The binder, a nanobody, covers a surface of a putative endonuclease from Flavobacteriaceae that is made of strands, neighbouring helices and a loop near the end of the chain. Every structure and binding effect described here is a computed prediction, and none is a measurement.

Target: MPYVYILSNPRRTTLYINFTQDIDTCLAAHRAGTESPFTKKYILVHLIYFEPFEKIETAQARARQLKNWHRAWKWNLIMAANPKLRALSTTDAEPSSASQPYTL

Starting binder: EVQLAESGGGLVEPGGSLRLSCAASGRISDFNYMGWGRQAPGKQRELVATITSSGLRLYVDSVKGRFTISRDNAKNTVYLQMNSLKPEDTAVYYCNALKTLGLSGVIYSWGQGTQVTVSS

The two are predicted to dock like this:
């Protein structure tokens, strides 16, 4: 399923907006530092907002639209859904992570 | 336009369990996602859990491993199973739903809430 997603750093000063066909794999790659040198460098690994789509073309167009918004409007969109800017993640552990009973 | 009605809140001791339900007036399959938020006294509302139309489930760190979100499209209902409850989970719990309008934006709706109190 296509998604637009927004990542932020621990201090919540920077946003990274993109789209993907597979959000689980994409988020795991960002956390591992293998998806983008930019998100690796600035620790942009906290998912704070997302929008599901039926078509990848629409997700791509939406991501482009959001990137062009005023900075304050981006934050307002996110905070309407996520006022405390909490990071979201799955609880489904893959077998490769079974030796770690905690996140981190 | 969509009405969300929460139920299943109550008073429970630490370590206890509750199951919250959210009934929707429209088809829940028409929303891109549904979920739960909460607001403790004197605090800002915060997200708790989200489930997408494709069944992807996302949680905030403070509830991972304790709370489970699920949906039943036939009953038009979203659930939050809350186990190992802590006093810090005390809040009004709100159901929410998001429908994307493509490039026209989103509609984001909240219910009226159900009280959960965790106290010894």
């Amino acid at each position: 399923m296509p998604y637009v997603y927004i990542l932020s750093n621990p201090r919540r000063t920077t946003l990274y907006i993109n789209f993907t066909q597979d959000i689980d794999t994409c988020l795991a790659a960002h956390r591992a530092g293998t998806e983008s040198p930019f998100t690796k460098k600035y620790i942009l690994v906290h998912l704070i907002y997302f929008e599901p789509f039926e078509k990848i073309e629409t997700a791509q167009a939406r991501a482009r639209q959001l990137k062009n918004w005023h900075r304050a409007w981006k934050w307002n969109l996110i905070m309407a859904a996520n006022p405390k800017l909490r990071a979201l993640s799955t609880t489904d552990a893959e077998p490769s992570s079974a030796s770690q009973p905690y996140t981190l | 336009e969509v009405q969300l009605a929460e139920s299943g809140g109550g008073l429970v001791e630490p370590g206890g369990s509750l199951r919250l339900s959210c009934a929707a007036s429209g088809r829940i399959s028409d929303f891109n996602y549904m979920g739960w938020g909460r607001q403790a006294p004197g605090k800002q509302r915060e997200l708790v859990a989200t489930i997408t139309s494709s069944g992807l489930r996302l949680y905030v760190d403070s509830v991972k491993g304790r709370f489970t979100i699920s949906r039943d499209n036939a009953k038009n209902t979203v659930y939050l199973q809350m186990n190992s409850l802590k006093p810090e989970d005390t809040a009004v719990y709100y159901c929410n739903a998001l429908k994307t309008l493509g490039l026209s934006g989103v509609i984001y709706s909240w219910g009226q809430g159900t009280q959960v109190t965790v106290s010894s």

Residues are numbered sequentially along each chain. Each round makes substitutions in the parent, the best binder so far.

## Round 1: R57L/V106G

Q: Is R57L/V106G predicted to bind more tightly than the parent?

A: No, far more weakly. In the parent, R57 in CDR2 only grazes target S89 and T90, while V106 in CDR3 rests against target E51. Glycine removes that side chain and may loosen the loop, but the variant has no reliable pose, and the two effects cannot be separated.

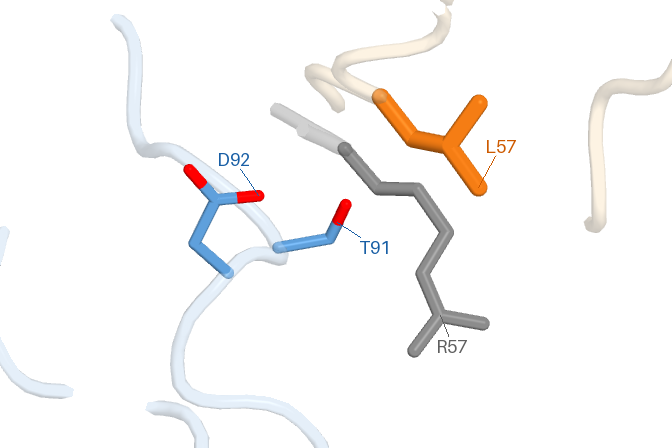
R57L near target T91 and D92, with the old side chain gray, the new one orange and target residues blue. Each close-up shows one of several predicted models, with close polar atoms joined by dashes; the discussion ignores those that don't recur across predictions.

## Round 2: Y108P

Q: Does Y108P make the modelled association less stable?

A: Yes, much less. The CDR3 tyrosine lies against A81 in a target helix, whereas the proline variant finds no dependable placement. Proline removes the aromatic ring and restricts the backbone, and either could be responsible.

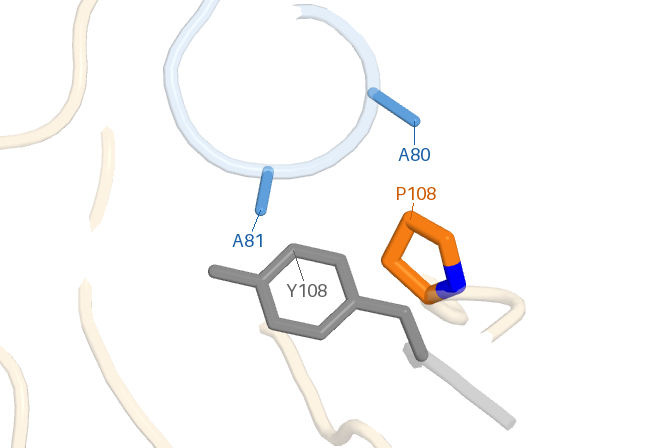
Y108P beside target A80 and A81.

## Round 3: Y33D/L58P

Q: Should Y33D/L58P be considered a predicted downgrade?

A: Yes, a large one, with no trustworthy pose. Binder Y33 in CDR1 covers target F50 and P52, and binder L58 in CDR2 nestles among target F50, L88, S89 and T90. A charge and a backbone kink both seem poorly suited to this largely nonpolar patch, though neither is tested alone.

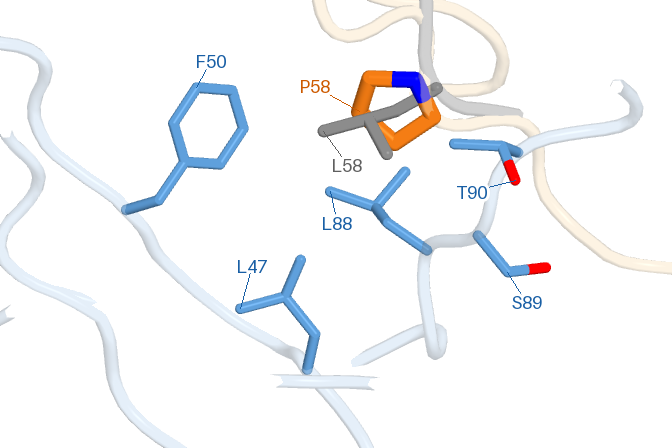
L58P, overlaid on the parent's pose, with target L47, F50, L88, S89 and T90.

## Round 4: F31L/I107D

Q: Does F31L/I107D tighten predicted binding?

A: Yes, and it becomes the parent. Neither binder position, 31 in CDR1 or 107 in CDR3, touches the target steadily before or after, so the contacts do not explain the gain. An indirect effect on loop shape is possible.

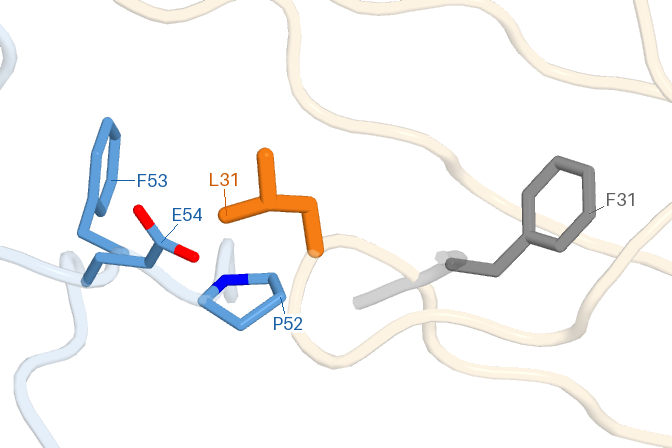
F31L near target P52, F53 and E54, with the old binder overlaid on the new pose.

## Round 5: M34V/Y108F

Q: Is M34V/Y108F expected to destabilize the association?

A: No, it becomes more stable, and both substitutions carry forward. Binder position 34 in CDR1 makes no lasting target contact either way. Binder Y108 now touches target A80 and A81 and hydrogen-bonds to the A81 backbone; phenylalanine keeps only the packing against A81. Elsewhere, binder T100 gains contact with target F53. The hydroxyl appears dispensable, but the credit cannot be assigned to either substitution.

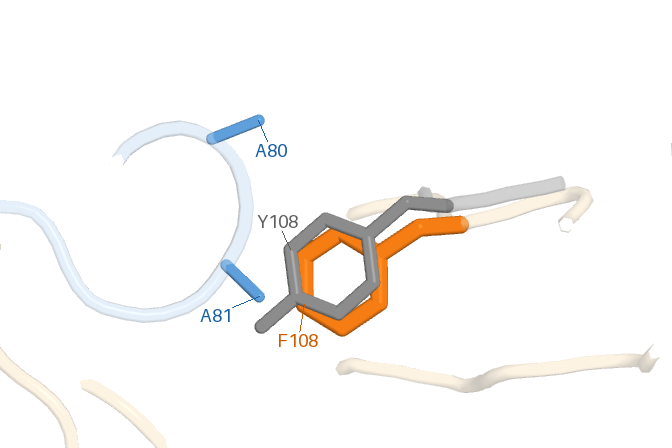
Y108F beside target A80 and A81.

## Round 6: T100Y

Q: Would T100Y count as a predicted step down?

A: Yes, a steep one. The small CDR3 threonine sits against target F53, and with tyrosine no convincing pose emerges. There is probably too little room for a ring.

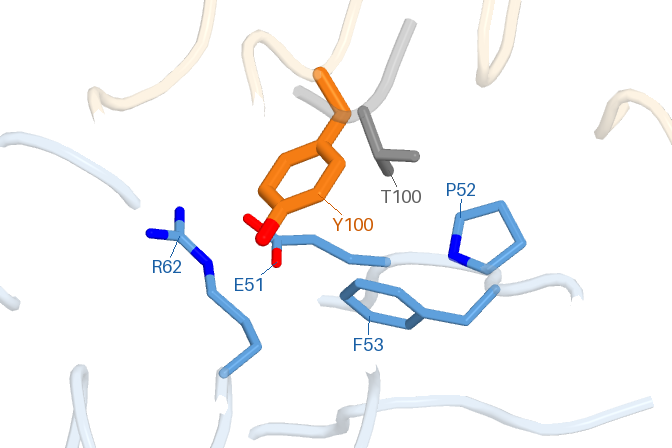
T100Y among target E51, P52, F53 and R62.

## Round 7: Y59Q

Q: Does Y59Q bind more tightly in the model?

A: Yes, and it is the new parent. Like tyrosine, glutamine at this CDR2 position pairs its backbone with that of target S89 and touches target T91. Binder R57 gains a backbone-to-backbone hydrogen bond with T91. Meanwhile, hydrogen bonds disappear from binder T52 to target Y3, and from binder K64 to target S89 and the T90 backbone. Extending the strand-like pairing with the target loop may outweigh those losses.

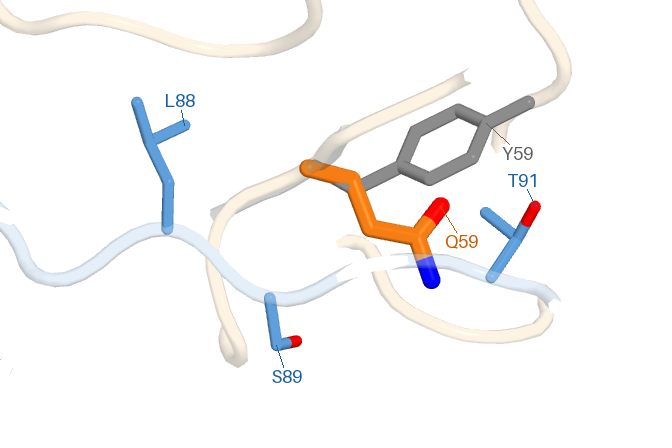
Y59Q beside target L88, S89 and T91.

## Round 8: L58E/G102R

Q: Does L58E/G102R lower the computed stability of the complex?

A: Yes, sharply, leaving no reliable pose. Binder L58 is tucked against target F50 and L88, where burying a carboxylate would probably be costly. Binder G102 in CDR3 just brushes target T58 and R62, so arginine could add crowding and charge repulsion. Either might suffice.

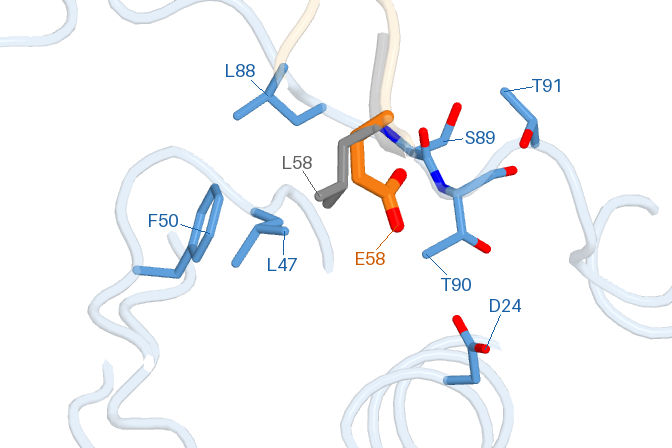
L58E, overlaid on the parent's pose, with nearby target residues including F50, L88, S89 and T90.

## Round 9: N32D/S54Y

Q: Is N32D/S54Y a downgrade by prediction?

A: Yes, a large one. Binder N32 in CDR1 hydrogen-bonds to the backbone of target P52; aspartate stays in contact but loses the bond. In CDR2, tyrosine touches target M1 as serine does. New contacts, from binder E46, L56 and T100 to target R86, Y3 and E51 respectively, do not compensate.

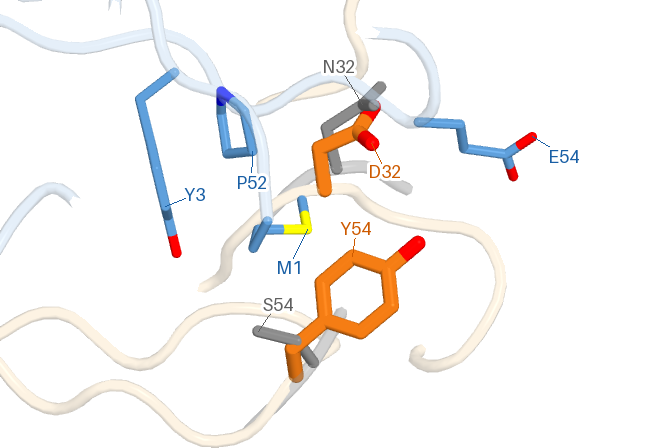
S54Y and N32D with target M1, Y3, P52 and E54.

## Round 10: T52S/F108M

Q: Is tighter binding expected from T52S/F108M?

A: No, much weaker binding. Binder T52 in CDR2 leans on target Y3 and F50, whereas serine only hydrogen-bonds to Y3. In this parent, binder F108 reaches target A80 and A81; methionine reaches just A81. Despite some new contacts, binder T50 leaves target F50, and binder R57 loses its backbone bond to target T91. Poorer nonpolar packing at either site could start these shifts.

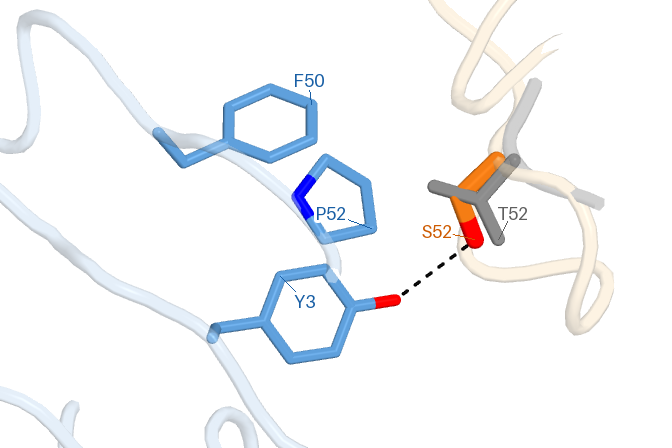
T52S beside target Y3, F50 and P52.

## Round 11: G102N/F108Y

Q: Does G102N/F108Y make the predicted association less stable?

A: Yes, far less. Asparagine presses against target T58, which glycine hardly reaches, and tyrosine keeps the ring's contacts with target A80 and A81. Binder L58 loses target T90, while binder L56 gains target Y3. Since earlier parents accommodate Y108, crowding at binder position 102 is a plausible cause, though it is not isolated.

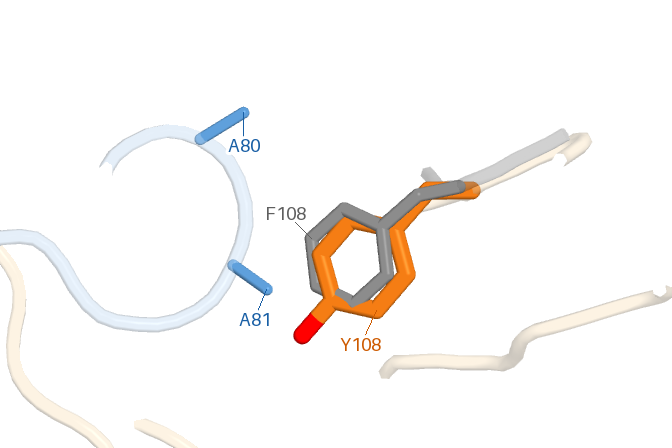
F108Y beside target A80 and A81.

## Round 12: N32D

Q: Should N32D alone be regarded as a modelled downgrade?

A: Yes, a severe one, so it could account for round 9 without S54Y. Aspartate again touches target P52 without the hydrogen bond, and binder L56 again picks up target Y3. The likely reason is that asparagine's amide can donate a hydrogen to a backbone carbonyl, which a charged carboxylate cannot.

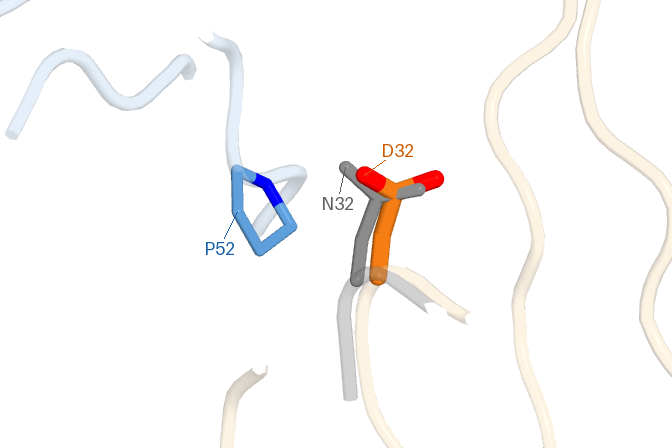
N32D beside target P52.

## Round 13: N32Q/L98V

Q: Does N32Q/L98V improve predicted affinity?

A: No, it falls greatly. Glutamine keeps the amide and the contact with target P52, yet loses the hydrogen bond, suggesting that length matters too. Binder L98 in CDR3 skims target Y49, F50 and P52, while valine makes no steady contact. Binder T50 also leaves target F50, and binder S54 gains a hydrogen bond to target Y3. Both substitutions may contribute.

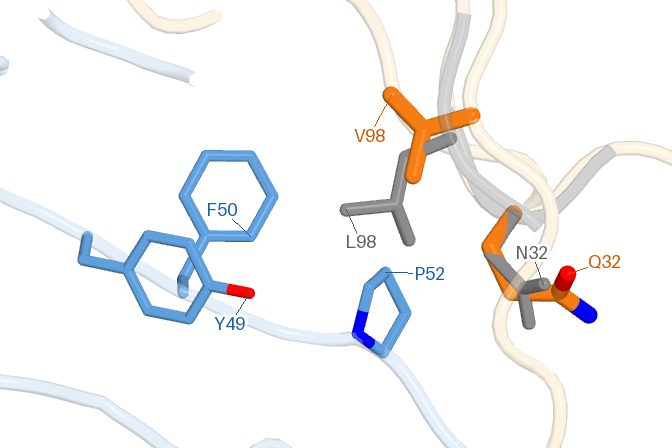
N32Q and L98V with target Y49, F50 and P52.

## Round 14: L103F

Q: Is the association computed to be less stable with L103F?

A: Yes, by a wide margin. The CDR3 leucine fits against A61, R62 and Q65 on a target helix. Phenylalanine preserves the hydrogen bond from the binder backbone to Q65, but packs only against A61. A flat ring apparently fits this surface less well than a branched side chain.

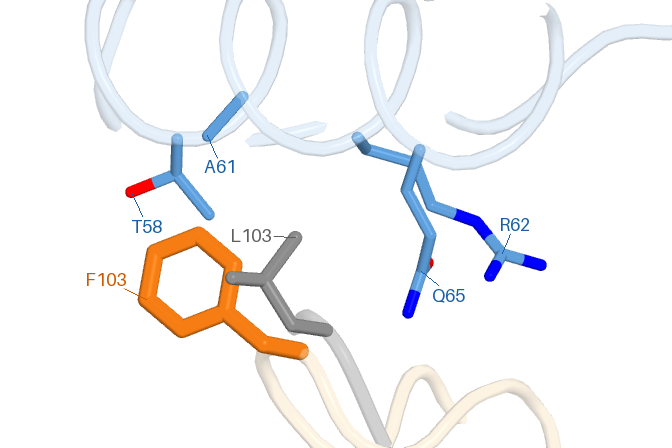
L103F with target T58, A61, R62 and Q65.

## Round 15: L56Y

Q: Is L56Y expected to be a downgrade?

A: Yes, a large one. The CDR2 leucine rests against target T90, and the tyrosine variant has no dependable pose. Its extra bulk may disturb the neighbouring backbone pairing.

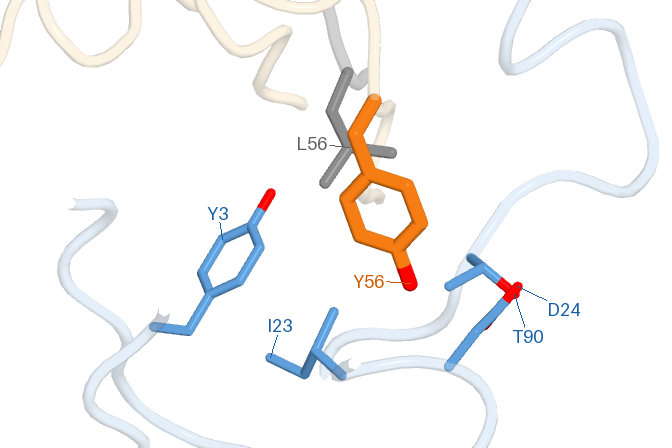
L56Y among target Y3, I23, D24 and T90.

## Round 16: Y33L/S54N

Q: Is Y33L/S54N predicted to hold the target more tightly?

A: No, binding is weaker. Leucine keeps the tyrosine's contacts with target F50 and P52, and asparagine keeps the serine's with target M1. Binder Q44 gains target P83, but binder N32 loses its hydrogen bond to P52. The Y33 ring may help position its neighbour, although S54N could also be responsible.

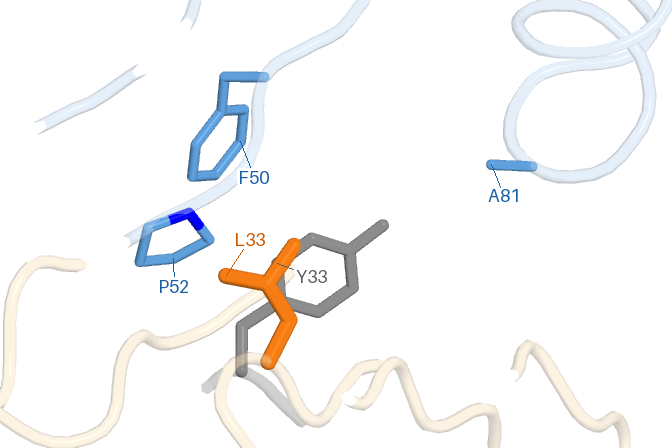
Y33L with target F50, P52 and A81.

## What the predictions favor

The best design comes from round 7 and carries F31L/M34V/Y59Q/I107D/Y108F. It is predicted to bind far better than the starting binder, with a confidently modelled interface.

Final binder: EVQLAESGGGLVEPGGSLRLSCAASGRISDLNYVGWGRQAPGKQRELVATITSSGLRLQVDSVKGRFTISRDNAKNTVYLQMNSLKPEDTAVYYCNALKTLGLSGVDFSWGQGTQVTVSS

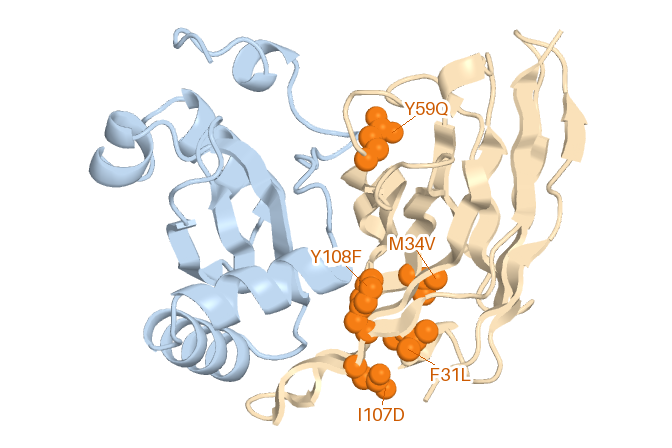
The final complex, with the target pale blue, the binder pale orange and side chains that differ from the start as orange spheres.

Around target F50 and P52, the predictions favor close packing from binder Y33, T50, T52 and L58, with asparagine at binder position 32 bonding to the P52 backbone. Along target S89 to T91, they favor backbone pairing through binder R57 and Q59, with leucine at 56. In CDR3, they favor a small threonine at 100 against target F53, leucine at 103 against the helix bearing Q65, and an aromatic ring at 108 over target A80 and A81. The binder framework contributes throughout, with L47 against target L88 and a salt bridge from E46 to target R86, though neither is varied.

The predictions argue against aspartate at binder position 32, proline at 108, and aromatic rings at 56, 100 or 103. Less certainly, because the evidence comes from paired substitutions, they also disfavor charge or proline in the patch over target F50 and any replacement of binder G102.